Interviewer: The target is the MntA family adenylyltransferase antitoxin of a type VII toxin-antitoxin system from Clostridia.

Target sequence: YMMNNTEIIKVIHDIFTRDDIDACYIFGSFLTSRFTEQSDIDIAIVGNIELEDRLYIEGILEEKLNRSIDLVNIEELPKNIQLQIVSRNKKIIFKENENTDRYLYELDTWYKEDYPFWLKLQREMGYEVQ

Starting binder: YEFVLRAASRFIRGLAASDSPDDQRFLRRIREDPSWAAAFVVDVKNANNPLTPEEKAELHAQAKAKIEKVLAEVA

The predicted pose of the binder on its target:
């Protein structure tokens, strides 16, 4: 038996409904044509969950969802990936508070001031710009 | 990592040669904090070709040294 996407979202929502999580995004292949029964589910959070808690939560989710879970603090990802995640806007949980306001403000500032130079440097390294 | 360091050099030299106020603003930020600039280089590399924590630390150190050298050359 395989859960559908709505059931998957519900399980994730219930696990991440907690005071120390300010936002929860799903990213990667989920809700794309590339998502299969063998696909990992990639989850990015705004909040400060210790590594031990992240591993515990990953274990619970892997058991409930019967697939690998990759749970990260969003700020640990490269800024361009953070921008893609926030822009795609597949948020399961989003609390309008000081932490999410600060996070989105800082990311928008990076987009306006740093991202043009990030792209220039990426081009100098010979990578394709998408 | 040699191509990454060469890319960082070309990038900084391009900023130094530019008349653009935005390019000069970004170059000033690099001069004020080369360690931050090295992290910026590592972030671009990591986003395109993921690095282990050990590789990030190594590239950061090498990028910082390269950046400082280039900054002295374009001063």
């Amino acid at each position: 038996y395989m859960m559908n996407n709505t059931e998957i979202i519900k399980v994730i929502h219930d696990i991440f409904t907690r005071d120390d999580i300010d936002a929860c995004y799903i990213f990667g292949s989920f809700l794309t044509s590339r998502f299969t029964e063998q696909s990992d589910i990639d989850i990015a959070i705004v909040g400060n969950i210790e590594l031990e808690d992240r591993l515990y939560i990953e274990g619970i989710l892997e058991e409930k969802l019967n697939r690998s879970i990759d749970l990260v603090n969003i700020e640990e990802l490269p800024k361009n990936i953070q921008l893609q995640i926030v822009s795609r806007n597949k948020k399961i949980i989003f609390k309008e508070n000081e932490n999410t306001d600060r996070y989105l403000y800082e990311l928008d500032t990076w987009y306006k001031e740093d991202y043009p130079f990030w792209l220039k440097l990426q081009r100098e390294m010979g990578y394709e710009v998408q | 990592y040699e191509f990454v360091l060469r890319a960082a050099s070309r990038f900084i030299r391009g900023l130094a040669a530019s008349d653009s106020p935005d390019d000069q603003r970004f170059l000033r930020r690099i001069r004020e904090d080369p360690s931050w600039a090295a992290a910026f280089v590592v972030d671009v590399k990591n986003a395109n070709n993921p690095l282990t924590p050990e590789e990030k630390a190594e590239l950061h150190a090498q990028a910082k040294a390269k950046i400082e050298k280039v900054l002295a050359e374009v001063a």

Designer: All structures and effects on binding here are computed rather than measured, reflecting how a structure prediction model rates the interface.

Interviewer: What happens with valine in place of Phe26 and leucine in place of Phe40 in the binder?

Designer: Both rings touch the target's Phe117, and Phe40 also meets its Trp118 and Leu121. The variant is computed to be strongly unfavorable, so the starting design remains the parent. No reliable bound arrangement emerges. Smaller side chains probably cover this hydrophobic patch poorly, though neither substitution can be blamed individually.

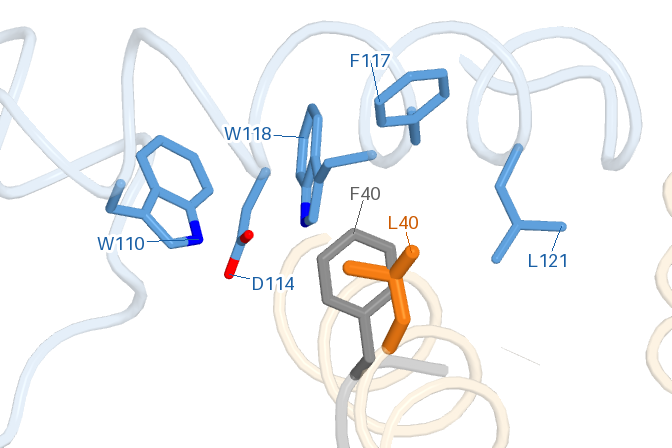
Leucine (orange) in place of Phe40 (gray), with target residues including Phe117, Trp118 and Leu121 in blue. Throughout, dashed lines are the polar contacts of just the one model drawn; only those that persist from model to model count as bonds in the text.

Interviewer: What about histidine in place of Tyr1, with serine in place of Ala75?

Designer: These are the binder's two ends, and neither keeps steady contact with the target. The variant is superior by the score and becomes the parent. The new residues make no lasting contact either, so the contacts don't explain the gain.

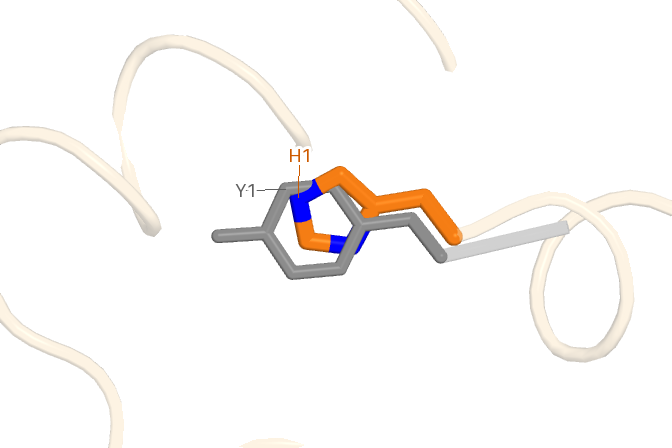
Histidine in place of Tyr1, with no target residue near enough to draw.

Interviewer: And tyrosine in place of Val44?

Designer: Val44, on the binder's third helix, nestles among the target's Trp118, Leu121, Gln122 and Met125. Tyrosine is far inferior by the score and is dropped. The binder can no longer be placed with confidence, plausibly because a large ring doesn't fit a space suited to valine.

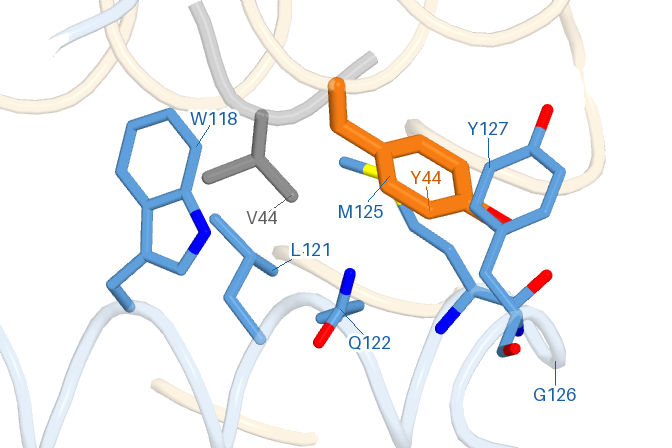
Tyrosine in place of Val44, overlaid on the parent's pose, with target Trp118, Leu121, Gln122 and Met125.

Interviewer: How does tyrosine in place of Lys45 fare?

Designer: This third-helix lysine lies against the target's Met125 and Tyr127, hydrogen bonding to the latter. The substitution is computed to be favorable and is carried forward. Tyr45 touches only Met125, while binder Phe3 and Asn48 stop resting against target Met125 and Gln122, respectively. However, binder Asp43 now meets the target's Pro78 and hydrogen bonds to its Trp118 and the backbone of its Lys79. The gain may come from a shift in seating that brings this aspartate into play.

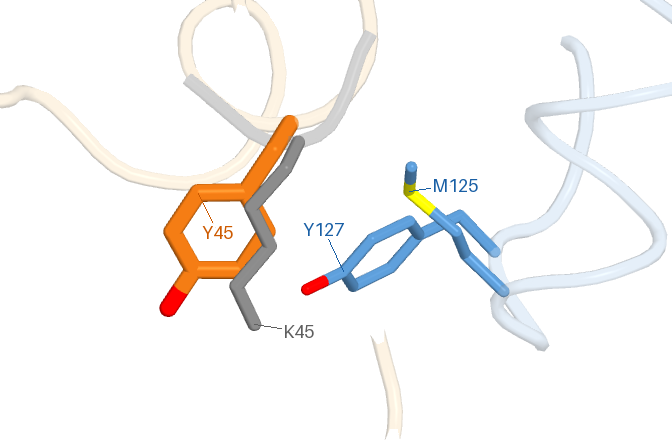
Tyrosine in place of Lys45, beside target Met125 and Tyr127.

Interviewer: Suppose the binder has isoleucine in place of Ala47 and phenylalanine in place of Asn49?

Designer: Ala47, on the third helix, touches target Pro78 and Trp118, and Asn49, in the following loop, hydrogen bonds to target Tyr127. By the score, the pair is much inferior, and the parent stays. Ile47 keeps only Trp118, Phe49 touches Tyr127 without the bond, and binder Asp43 loses its newly gained contacts. Extra bulk at 47 may push that region away, but the substitutions aren't separated.

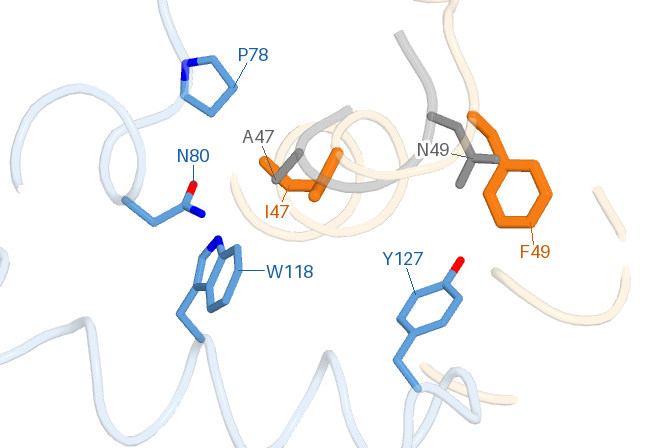
Isoleucine in place of Ala47 and phenylalanine in place of Asn49, with target Pro78, Trp118 and Tyr127.

Interviewer: What does proline in place of Arg10 do?

Designer: Arg10, on the binder's first helix, forms a salt bridge with target Glu124 and hydrogen bonds to its backbone. Proline is computed to be highly unfavorable and isn't kept. It touches Glu124 without either interaction, and binder Asp43 loses its hydrogen bonds, although binder Val4 and Phe11 gain contacts. Losing the charge pairing probably matters, and proline may also distort the helix here.

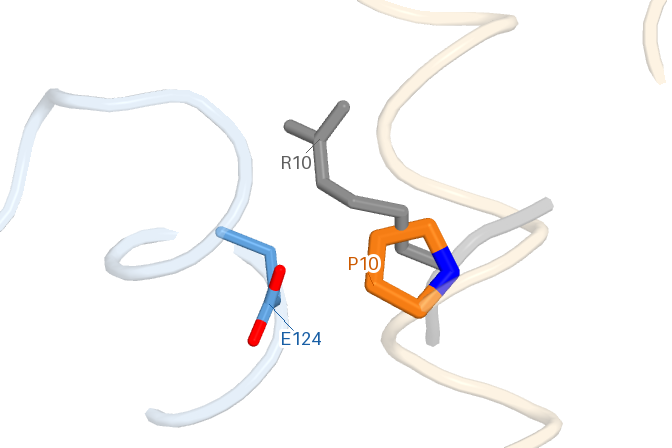
Proline in place of Arg10, next to target Glu124.

Interviewer: And lysine in place of Ala7, on the same helix?

Designer: The alanine rests against the target's Glu124 and Met125. This variant is far inferior to the parent by the score and is set aside. Lys7 reaches the same residues, but binder Arg10 and Asp43 lose their hydrogen bonds to the target's backbone. A long, positive side chain may compete with Arg10, so a nearby glutamate is no guarantee that lysine will help.

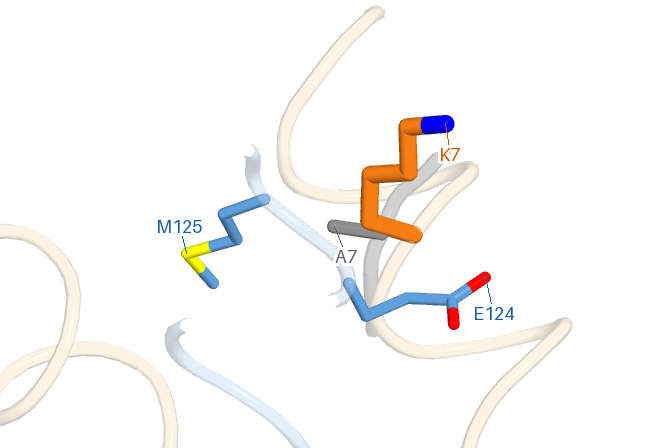
Lysine in place of Ala7, with target Glu124 and Met125.

Interviewer: What comes of leucine in place of Asp43?

Designer: From the third helix, Asp43 touches target Pro78 and Lys79, hydrogen bonding to the Lys79 backbone and to target Trp118. Leucine is computed to be very unfavorable, so aspartate stays. The prediction gives no dependable placement. Leucine has a similar branched shape but cannot accept hydrogen bonds with its side chain, which is the likely problem.

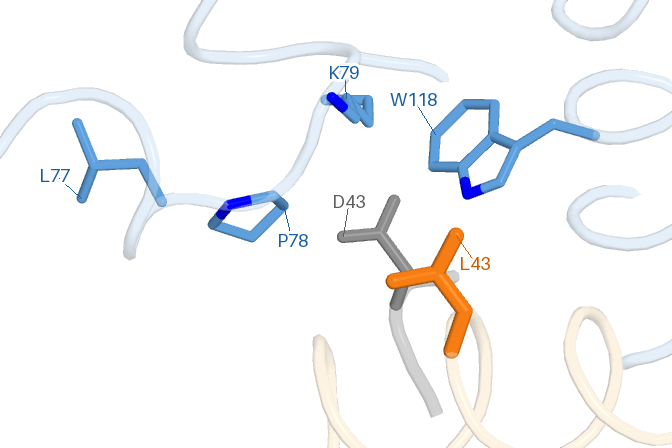
Leucine in place of Asp43, near target Pro78, Lys79 and Trp118.

Interviewer: How about valine in place of Phe11?

Designer: That first-helix ring lies across the target's Phe117, Lys120 and Leu121. Valine is inferior by the score and is not adopted. It keeps those neighbors and adds target Glu124, but other contacts rearrange: binder Phe40 loses Leu121, for example, and binder Arg10 loses its bond to the Glu124 backbone. The helix may settle differently around the smaller side chain.

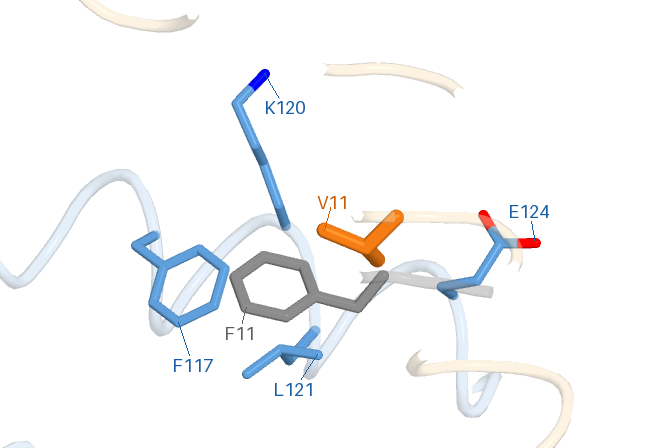
Valine in place of Phe11, with target Phe117, Lys120, Leu121 and Glu124.

Interviewer: What about tryptophan in place of both Asp43 and Val44?

Designer: Asp43 bonds to the target's Lys79 backbone and Trp118, while Val44 sits among its Trp118, Leu121, Gln122 and Met125. The combination is computed to be strongly unfavorable and is discarded. No trustworthy complex is predicted. Crowding and lost hydrogen bonds could both contribute.

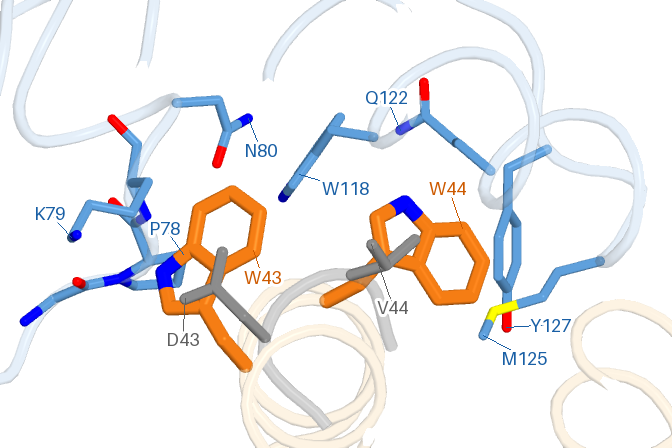
Tryptophan in place of both Asp43 and Val44, overlaid on the parent's pose, with target Pro78, Lys79, Trp118 and Met125.

Interviewer: And phenylalanine in place of Asp23, with valine in place of Asp43?

Designer: Asp23, on the second helix, makes a salt bridge with target Lys120, and Asp43 holds target Pro78, Lys79 and Trp118. The result is much inferior by the score, leaving the parent unchanged. Phe23 lies against target Phe117 and Lys120, but Val43 only grazes Trp118. Binder Ala47 also loses Pro78, and binder Asn48 its bond to target Gln122. Nonpolar contact seems a poor trade for the polar interactions, though each substitution's share is unclear.

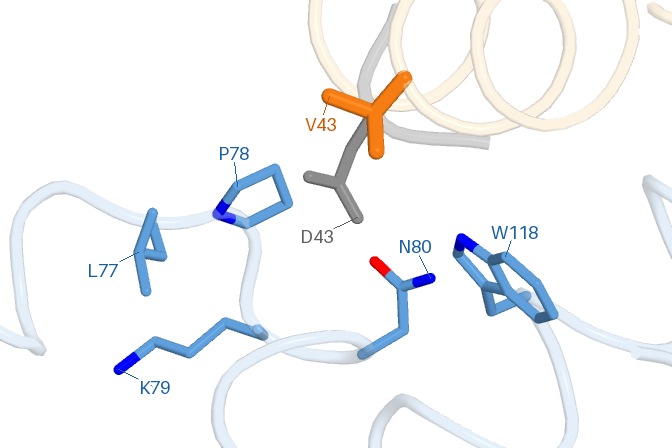
Valine in place of Asp43, with target Pro78, Lys79, Asn80 and Trp118.

Interviewer: What follows from tryptophan in place of Arg10 and threonine in place of Arg29?

Designer: These arginines, on the first and second helices, form salt bridges with target Glu124 and Asp114, respectively. Replacing them is computed to be highly unfavorable, so both stay. The variant's position on the target is uncertain, perhaps because those charge pairs help orient the binder.

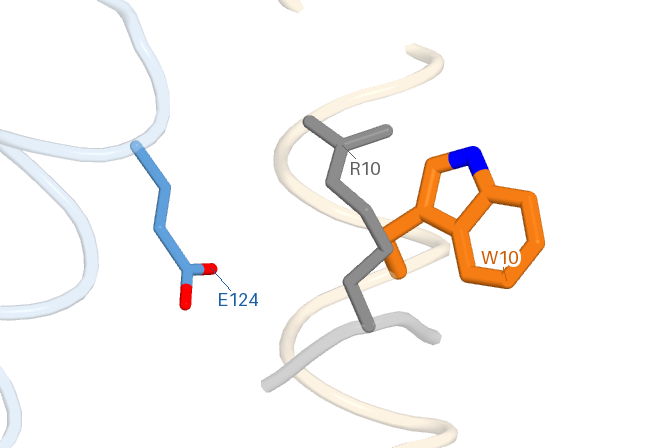
Tryptophan in place of Arg10, beside target Glu124.

Interviewer: How does the binder take proline in place of Ala7 and methionine in place of Phe26?

Designer: Ala7 touches target Glu124 and Met125, and Phe26, on the second helix, touches target Phe117. The variant is about level by the score, and the parent is retained. Both new residues keep those contacts. Proline is compact and may be tolerable nearer the helix's start, while flexible, hydrophobic methionine can plausibly stand in for the ring.

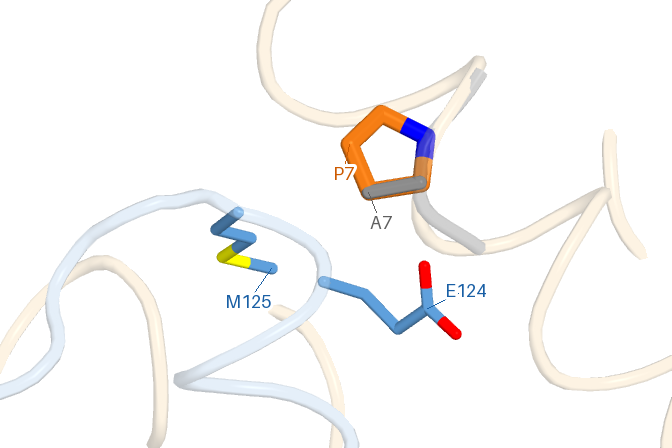
Proline in place of Ala7, with target Glu124 and Met125.

Interviewer: What about phenylalanine in place of Trp36 and isoleucine in place of Val41?

Designer: Both are on the third helix, where Trp36 brushes target Asp114 and Val41 meets target Leu121. Together they are superior by the score, making this the new parent. Their contacts are unchanged and offer no clear explanation. Isoleucine might fill the space by Leu121 better, but either substitution could be responsible.

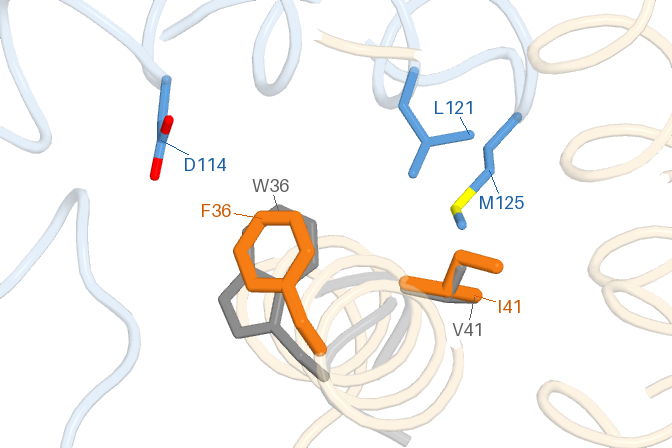
Isoleucine in place of Val41 and phenylalanine in place of Trp36, with target Asp114, Leu121 and Met125.

Interviewer: And valine in place of Asp43 on its own?

Designer: In this parent, Asp43 still touches target Pro78 and bonds to the target's Lys79 backbone and Trp118. Valine is computed to be very unfavorable and is dropped. It makes no stable target contact, and binder Ala47 loses Trp118, though binder Phe40 picks up target Asp114. With the substitution isolated, the missing hydrogen bonds are the likeliest cause.

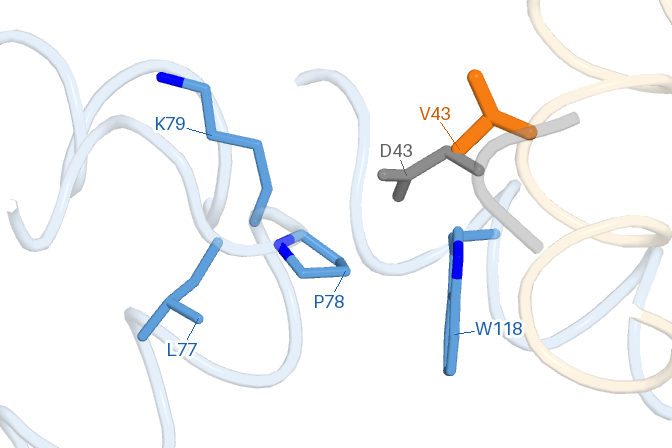
Valine in place of Asp43, near target Leu77, Pro78, Lys79 and Trp118.

Interviewer: Suppose there is histidine in place of Arg10 and glutamate in place of Asn48?

Designer: Arg10 engages both the side chain and backbone of target Glu124, and Asn48, ending the third helix, rests against target Tyr127. By the score this variant is far inferior, and neither substitution is kept. His10 hydrogen bonds to Glu124 without a salt bridge, and Glu48 still touches Tyr127. Shorter, mostly neutral histidine probably replaces arginine poorly, though the added negative charge may also cost something.

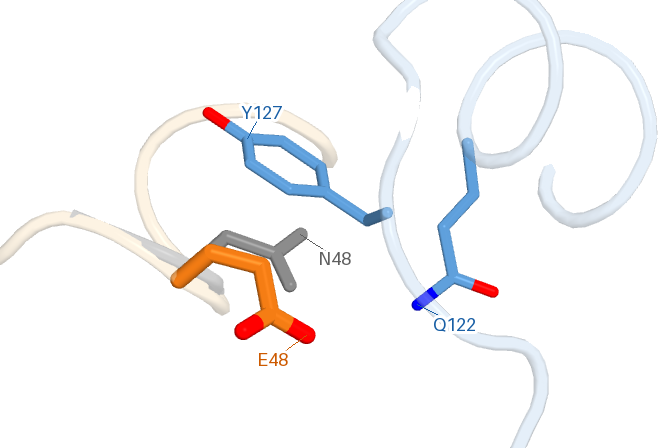
Glutamate in place of Asn48, with target Gln122 and Tyr127.

Interviewer: What does tryptophan in place of Asn49 do?

Designer: This loop asparagine hydrogen bonds to target Tyr127. The substitution is computed to be roughly neutral, so the parent stands. Trp49 has no consistent contact with the target, suggesting that the lost bond contributes little.

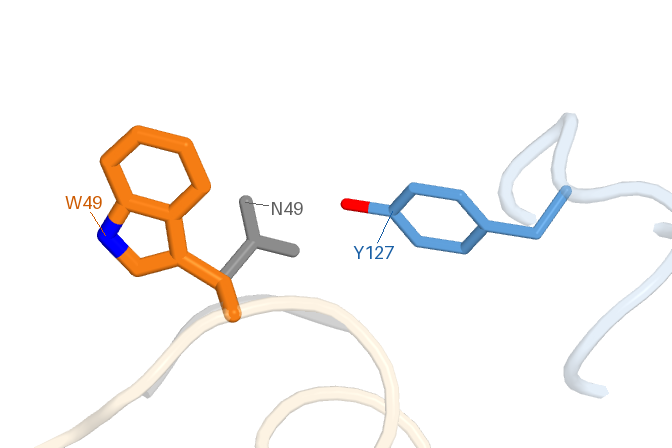
Tryptophan in place of Asn49, with target Tyr127.

Interviewer: And glutamate in place of Asp43, with tryptophan in place of Tyr45?

Designer: Asp43 engages the target's Pro78, Lys79 and Trp118, and Tyr45 leans on its Met125. The pair is much inferior by the score and is not carried forward. Glu43 keeps the Lys79 contact and backbone bond but loses Pro78 and Trp118. Trp45 touches Met125 and target Tyr127, and binder Phe3 regains Met125. Glutamate may be too long despite having the same charge, although the tryptophan could share the blame.

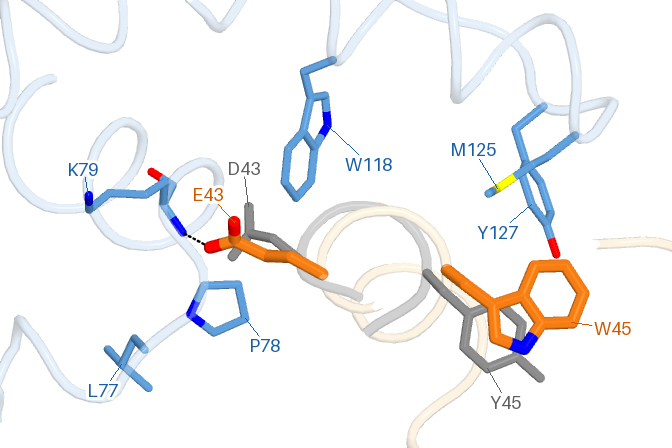
Glutamate in place of Asp43 and tryptophan in place of Tyr45, with target Pro78, Lys79, Trp118, Met125 and Tyr127.

Interviewer: Which design is best overall?

Designer: The one carrying His1, Phe36, Ile41, Tyr45 and Ser75. It is far superior to the start by the score, and its interface is confidently predicted.

Its sequence is: HEFVLRAASRFIRGLAASDSPDDQRFLRRIREDPSFAAAFIVDVYNANNPLTPEEKAELHAQAKAKIEKVLAEVS

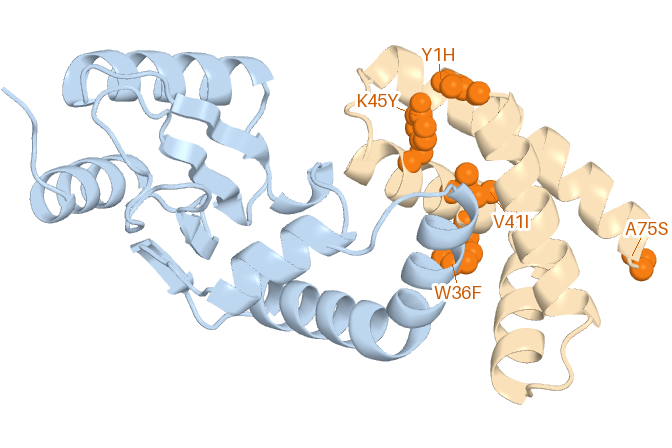
The whole final complex, with the target pale blue, the binder pale orange and side chains that differ from the start as orange spheres.

Interviewer: What does this target want from a binder?

Designer: The predictions favor hydrophobic cover over the target's Phe117, Trp118, Leu121 and Met125. On the binder, that means phenylalanine at 11 and probably 40, a sizable nonpolar residue at 26, compact valine at 44 and tyrosine at 45. Small side chains suit 7 and probably 47, while Phe36 and Ile41 are supported only as a pair.

Around that core, they favor precise polar partners: aspartate at 43 for the target's Lys79 backbone and Trp118, arginine at 10 for its Glu124, and possibly arginine at 29 for its Asp114. They argue against shrinking the central rings, adding bulk at 44, putting lysine at 7, or replacing the binder's Arg10 or Asp43.